# A nanobody against a Lactobacillus MazF toxin

Our target is a MazF family protein from a Lactobacillus toxin-antitoxin system, and our binder is a 126-residue nanobody.

Target: MKINDVYTAYVAWNNGGKNRPILILKEDADNVYFYRITTKYKNKSRAMKAIRYPIVDWQKVGLNRKSYVVIDRPYQVKISLAEFNYVGRLTVNDIEGLKNFITNYQNRQKSKSKQ

Starting design: QVQLVESGGGPVEAGGSLRLSCAASGRTSIISAMAWFRQAPGKEREFLSVLFWSDDYTSIADSVKGRFTMSRDPAKITVYLQMNGLKPEDTAVYYCAADNFGGSFEPDDPSDYDDWGQGTQVTVSS

Predicted complex (target, then binder):
């Protein structure tokens, strides 16, 4: 798995499982590191919307609906606990857009804490 | 399956403090986050706090910020909610919830959590 790849991660338990899209940040020997991807936006608070990057080319990536990268923090999962299926890769437009979005968010957080 | 058991609720006078606990058992290795919610009579479940297991990052709802603090036991799959400065409007059933990996993209949405405890009653008298 490479940075900027989009996968689904599936974790099963006895009576079900979850299959969620994720944006890959890195992989090491034991873990995958990622941002979450969601379709939920409209009913979220201003603070929760501020951490949701709107993927511009979500159709080209292979996502079924308008989707958002949630940049609150990186997550990790042990590779052995999940099944990973490739969806696609962020376009150059979204790689740059996400980078700018993260930078702008971090700058706003620094301005708030300096007061 | 993950089983969650809340404890530490009960009656308390206004201005008092309580510490709630939630112990997880079963397939706890799949837990990525644990959260506290509450539900007052006739109201929807309200998000209070979430803790992410990999790095102990916490987020807390604005309505209780400065009064409530979430933490975990480093040795076991248990989370705590420290509640200070309790008010009658904090009276509710308090629930613990777990997000199994890959699941919750919405920490504040109850429908995104996979396992729930039975709840513990907190009653704050004036």
């Amino acid at each position: 798995m490479k940075i900027n790849d989009v996968y689904t991660a599936y974790v099963a338990w006895n009576n079900g499982g979850k299959n969620r899209p994720i944006l890959i940040l890195k992989e090491d020997a034991d873990n995958v590191y990622f941002y979450r991807i969601t379709t939920k936006y409209k009913n979220k608070s201003r603070a929760m919307k501020a951490i949701r990057y709107p993927i511009v080319d979500w159709q080209k990536v292979g996502l079924n609906r308008k989707s958002y990268v949630v940049i609150d923090r990186p997550y990790q999962v042990k590779i052995s606990l999940a099944e990973f299926n490739y969806v696609g890769r962020l376009t150059v437009n979204d790689i740059e857009g996400l980078k700018n979005f993260i930078t702008n968010y971090q700058n706003r957080q620094k301005s708030k804490s300096k007061q | 399956q993950v089983q969650l058991v809340e404890s530490g609720g009960g009656p308390v006078e206004a201005g008092g403090s309580l510490r709630l606990s939630c112990a997880a058992s079963g397939r706890t290795s799949i837990i990525s986050a644990m959260a506290w919610f509450r539900q007052a009579p006739g109201k929807e479940r309200e998000f209070l706090s979430v803790l992410f297991w990999s790095d102990d990052y916490t987020s807390i709802a604005d309505s209780v910020k400065g009064r409530f603090t979430m933490s975990r036991d480093p040795a076991k799959i248990t989370v705590y909610l420290q509640m200070n400065g309790l008010k009658p409007e904090d009276t509710a059933v308090y629930y613990c919830a777990a997000d199994n990996f890959g699941g919750s993209f919405e920490p504040d949405d109850p429908s995104d959590y996979d396992d729930w405890g039975q709840g513990t009653q907190v009653t704050v008298s004036s």

Numbering runs sequentially along each chain, not by an antibody scheme. Every structure and every change in binding here is computed, and none is measured.

The starting design sits mainly on its CDR3 loop. Its Phe101 lies on the target's Ala9 and Val11, and its Phe105 on the target's Arg20 and Arg36, while acidic CDR3 residues pair with the target's Lys18, Lys40, Lys44 and Arg52. CDR2 meets the target's Arg73 and Tyr75, and CDR1 touches its Trp13. Each mutant is made from the best design so far, the template, and compared with it.

## CDR3 across the target's strands

Is the G103M, P107L mutant better, worse or the same as the starting design?

Prediction: far better. The binder's Gly103 has no steady contact, whereas Met103 packs on the target's Val11, Lys18 and Arg20. Leu107, like the proline, only grazes the target. The binder's Phe101 also gains the target's Trp13 and Leu81, though some salt bridges go. Methionine plausibly covers exposed nonpolar surface, including the carbon stems of lysine and arginine, but the two mutations share the credit. This becomes the template.

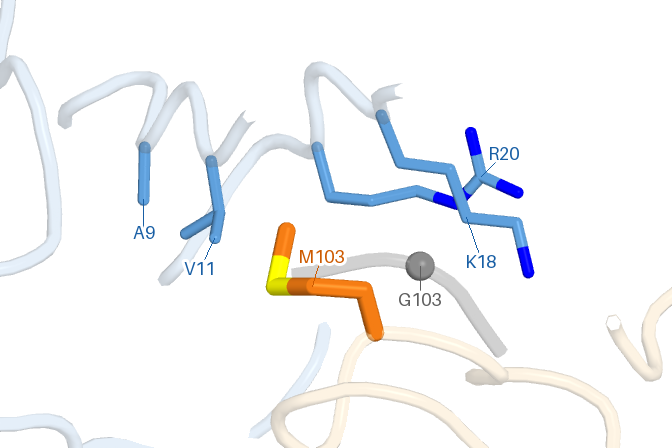
G103M beside the target's Ala9, Val11, Lys18 and Arg20, with the old side chain gray, the new one orange and target residues blue. The close-ups each come from a single predicted structure, whose polar contacts are dashed; the text goes by what most predictions agree on, which may be fewer bonds.

Should we expect N100R with F101Y to boost binding?

Prediction: yes, a boost is likely. The binder's residue 100 still packs on the target's Trp13, and residue 101 on its Val11, Trp13 and Leu81. Arginine can lie favorably against an indole ring, and tyrosine keeps the aromatic face, but no new contact explains the gain. Both mutations carry forward.

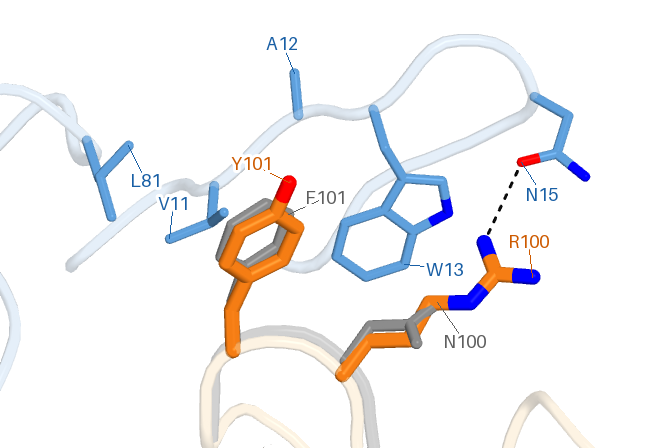
F101Y and N100R with the target's Val11, Trp13, Asn15 and Leu81.

Is the G102L, D108S mutant an improvement?

Prediction: no, a large step backward, with no reliable placement on the target. In the template, the backbone of Gly102 hydrogen-bonds to the target's Arg36, and Asp108 pairs with its Lys44 and packs on Met48. Leucine may crowd that close approach, and serine gives up the charge.

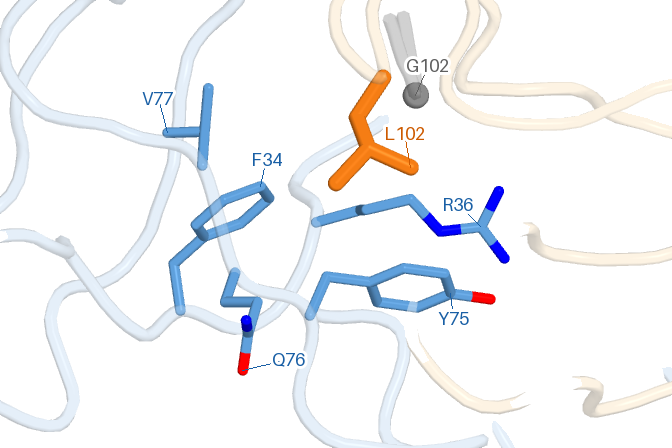
G102L near the target's Phe34, Arg36, Tyr75 and Val77.

How do E106P and L107Y change affinity?

Prediction: they probably lower it sharply, and the model cannot settle on a complex. The binder's Glu106 hydrogen-bonds to the target's Thr38 and forms salt bridges with its Lys44 and Arg52. Proline can do neither and constrains the backbone. Tyrosine also adds bulk where the binder's Leu107 only brushes the surface.

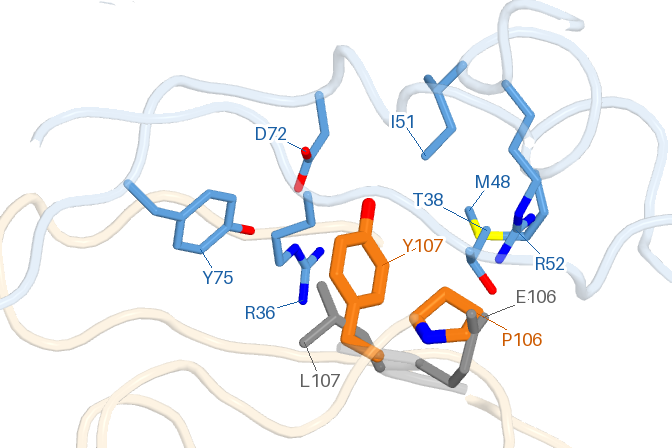
E106P and L107Y among the target's Arg36, Thr38, Met48, Arg52 and Tyr75.

Is the Y101K, D112R mutant a stronger binder?

Prediction: no, far weaker, without a trustworthy binding mode. The binder's Tyr101 covers the target's nonpolar Val11, Trp13 and Leu81, and its Asp112 pairs with the target's Arg20. Losing the ring and reversing that charge could each be costly on so basic a surface.

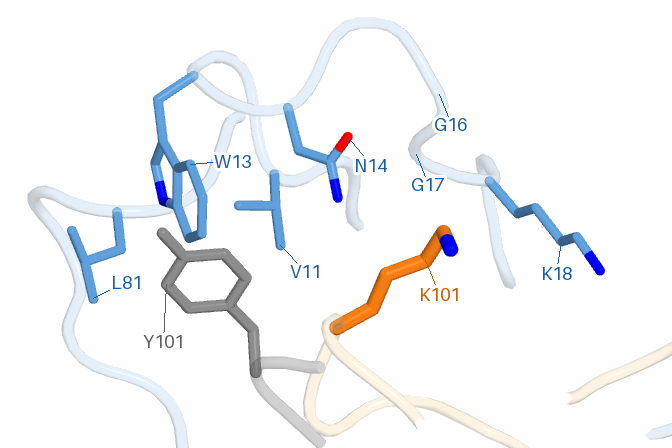
Y101K beside the target's Val11, Trp13, Lys18 and Leu81.

## Around the target's arginines and lysines

Is binding impaired by Y57R with S104R?

Prediction: yes, severely, and the nanobody's position becomes uncertain. In the template, Tyr57 packs on the target's Arg73 and the backbone of Ser104 bonds to its Arg36. Each mutation brings an arginine toward an arginine, so repulsion or crowding is a reasonable guess.

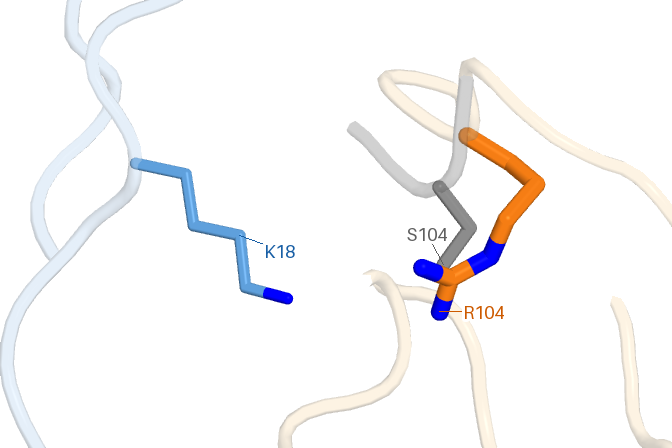
S104R and the target's Lys18.

Does the E106Q, Y113E mutant bind better, worse or the same?

Prediction: far worse, with no dependable complex. Glutamine keeps the shape of the binder's Glu106 but cannot form its salt bridges to the target's Lys44 and Arg52. That suggests the charge matters. However, the binder's Tyr113, which only skims the target's Lys18, may be supporting the loop, so either mutation could be responsible.

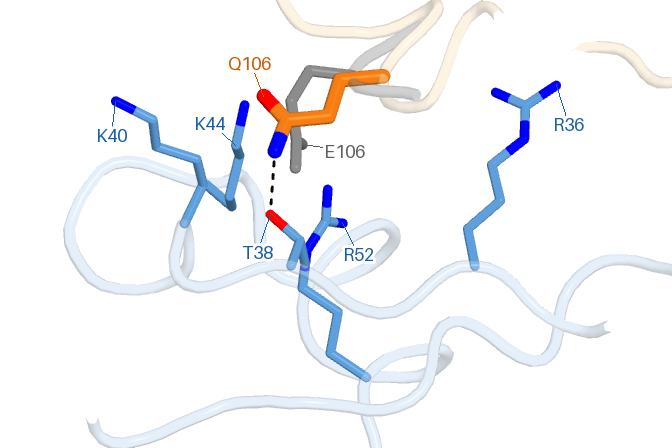
E106Q with the target's Thr38, Lys40, Lys44 and Arg52.

Should we expect a boost from R100H and F105Q?

Prediction: no, expect a steep decline. The binder's His100 still packs on the target's Trp13 and adds a hydrogen bond to it. Gln105 bonds to the target's backbone at Ile37 and, through its own backbone, to Arg36, but loses the phenylalanine's packing on Ile22, Phe34 and Arg36. The binder's Asp99 and Gly102 also let go of Arg36. New hydrogen bonds seem a poor exchange for a well-seated ring.

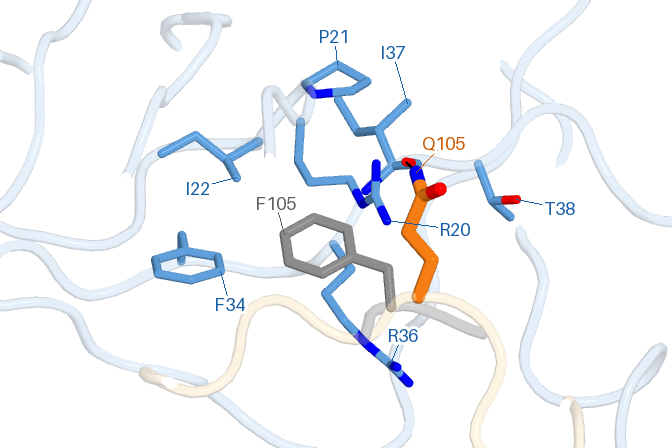
F105Q among the target's Arg20, Ile22, Phe34, Arg36 and Ile37.

Do Y101F and M103G improve on the template?

Prediction: no, they are a big step back, and no convincing arrangement emerges. Both restore starting residues. Phenylalanine at binder position 101 has already made the same contacts as tyrosine, so suspicion falls on glycine, which removes Met103's packing on the target's Val11, Lys18 and Arg20.

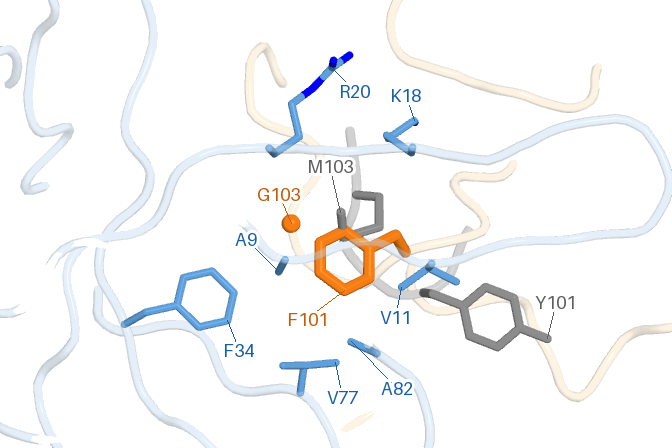
Y101F and M103G with the target's Ala9, Val11, Lys18, Arg20 and Phe34.

What do D112E and D114N do to affinity?

Prediction: they probably lower it. The binder's Glu112 keeps the aspartate's backbone bond to the target's Lys18 and its salt bridge to Arg20. Neutral Asn114 loses the salt bridge to Lys18, and the binder's Asp99 parts from the target's Arg36. Weaker charge pairing is the likely cost.

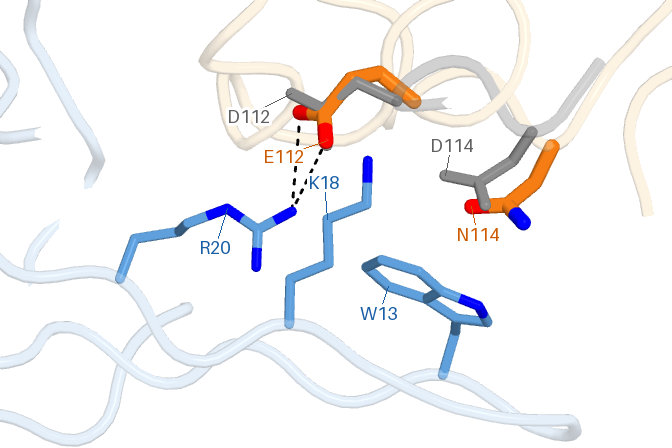
D112E and D114N beside the target's Trp13, Lys18 and Arg20.

Does L107D with Y113E make a stronger binder?

Prediction: no, a much weaker one, which cannot be placed with confidence. Both original side chains touch the target only lightly. Asp107 would sit near the target's Asp72 and might be repelled, while losing Tyr113 may unsettle the binder's loop. Even on a basic target, extra acid appears to be no guarantee.

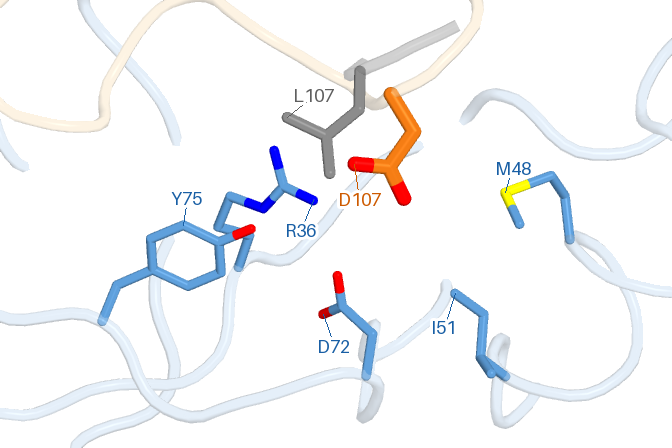
L107D near the target's Arg36, Met48, Asp72 and Tyr75.

## CDR1, CDR2 and the flanks of CDR3

Do I30S and Y57A impair binding?

Prediction: not at all; they enhance it. Binder position 30 has no steady contact in either template or mutant. Ala57 gives up most of the tyrosine's contact with the target's Arg73, but the binder's Ser54 now hydrogen-bonds to that arginine, and its Met103 reaches the target's Trp13. Removing bulk may let the loops settle differently. This is the new template.

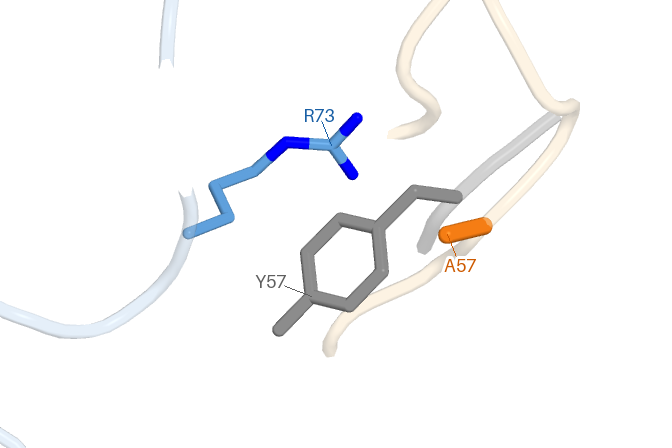
Y57A and the target's Arg73.

Is the I31V, D109Y mutant better, worse or unchanged?

Prediction: far worse, with its placement left in doubt. Neither Ile31 nor Asp109 of the binder touches the target steadily, so the contacts do not explain this. An effect on loop shape or overall charge is possible.

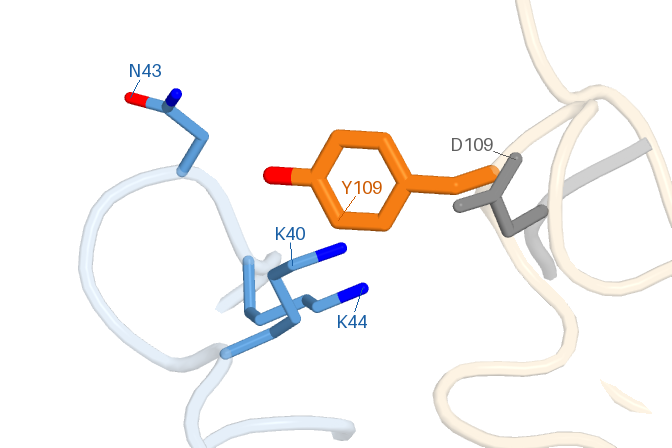
D109Y near the target's Lys40, Asn43 and Lys44.

Should S104A with D109Y boost binding?

Prediction: no, expect a large decline. The binder's Tyr109 packs on the target's Lys40, but Ala104 loses the serine's backbone bond to the target's Arg36. The binder's Asp99 and Gly102 lose Arg36 too, and its Asp112 loses a salt bridge to the target's Lys18. Gains elsewhere apparently fail to compensate. D109Y appears in both this mutant and the previous one, which makes it suspect without isolating it.

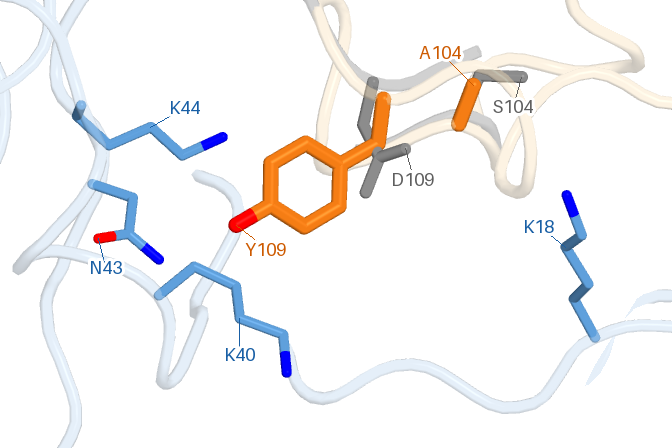
S104A and D109Y with the target's Lys18, Lys40, Asn43 and Lys44.

Is the R100I, S104A mutant an improvement?

Prediction: no, a step backward. The binder's Ile100 still packs on the target's Trp13. Here Ala104 keeps the backbone bond to the target's Arg36, so that bond does not require serine. The binder's Asp112 again loses its salt bridge to the target's Lys18, hinting that the serine helps organize this corner.

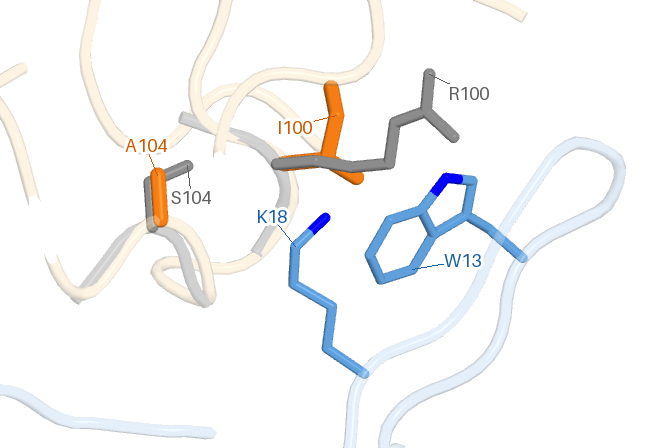
S104A and R100I beside the target's Trp13 and Lys18.

How does affinity respond to S104R and D108M?

Prediction: it probably falls steeply, and no credible complex forms. Methionine cannot keep the salt bridge from the binder's Asp108 to the target's Lys44, and Arg104 again adds bulk and positive charge near the target's Lys18 and Arg36.

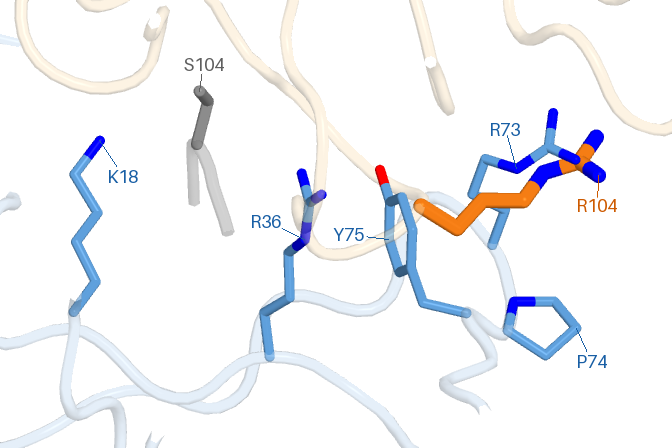
S104R, laid onto the earlier design's pose, with the target's Lys18, Arg36, Arg73 and Tyr75.

Is the F52K, R100N mutant a stronger binder?

Prediction: no, far weaker, with no clear way of sitting on the target. The binder's Phe52 packs on the target's Arg73 and Tyr75, where lysine would replace a ring with a positive charge. Earlier designs sit on the target with Asn100, so F52K is the likelier cause.

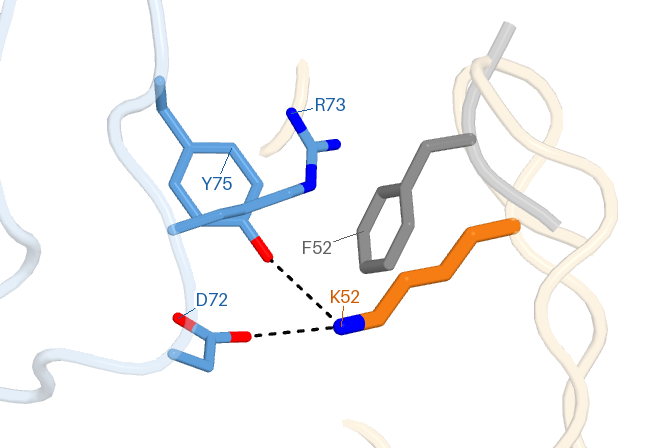
F52K beside the target's Asp72, Arg73 and Tyr75.

## The whole interface

The best design carries I30S, Y57A, N100R, F101Y, G103M and P107L. It is predicted to bind far better than the start, and its interface is modelled with confidence.

Final design: QVQLVESGGGPVEAGGSLRLSCAASGRTSSISAMAWFRQAPGKEREFLSVLFWSDDATSIADSVKGRFTMSRDPAKITVYLQMNGLKPEDTAVYYCAADRYGMSFELDDPSDYDDWGQGTQVTVSS

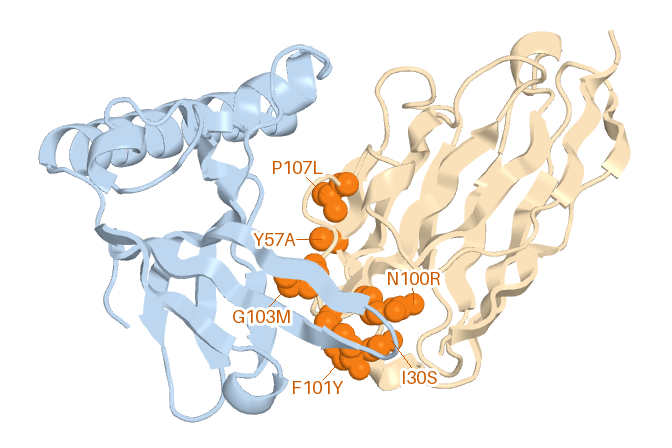
The final complex, with the target pale blue, the binder pale orange and side chains that differ from the start as orange spheres.

What does this target want? Because the mutations come in pairs, each preference is an inference. The predictions favor a nonpolar core in CDR3: an aromatic ring at 101 over the target's Val11, Trp13 and Leu81, methionine at 103 over Val11, Trp13, Lys18 and Arg20, and phenylalanine at 105 against Ile22, Phe34 and the nearby arginines. They favor arginine at binder position 100, on the target's Trp13, and small residues at 102 and 104, whose backbones hold the target's Arg36.

Around that core, they favor acids with specific partners: the binder's Asp99 for the target's Arg36, Glu106 for Lys44 and Arg52, Asp108 for Lys44, Asp112 for Lys18 and Arg20, and Asp114 for Lys18. In CDR2, they favor Phe52, Ser54 and Asp55 around the target's Arg73, with alanine suiting position 57.

They argue against neutralizing those acids, trading the core rings for polar side chains, crowding 102 or 104, and placing positive charge against the target's basic patches. The binder's Asp109 and Tyr113 also look safest left alone, despite touching the target so little.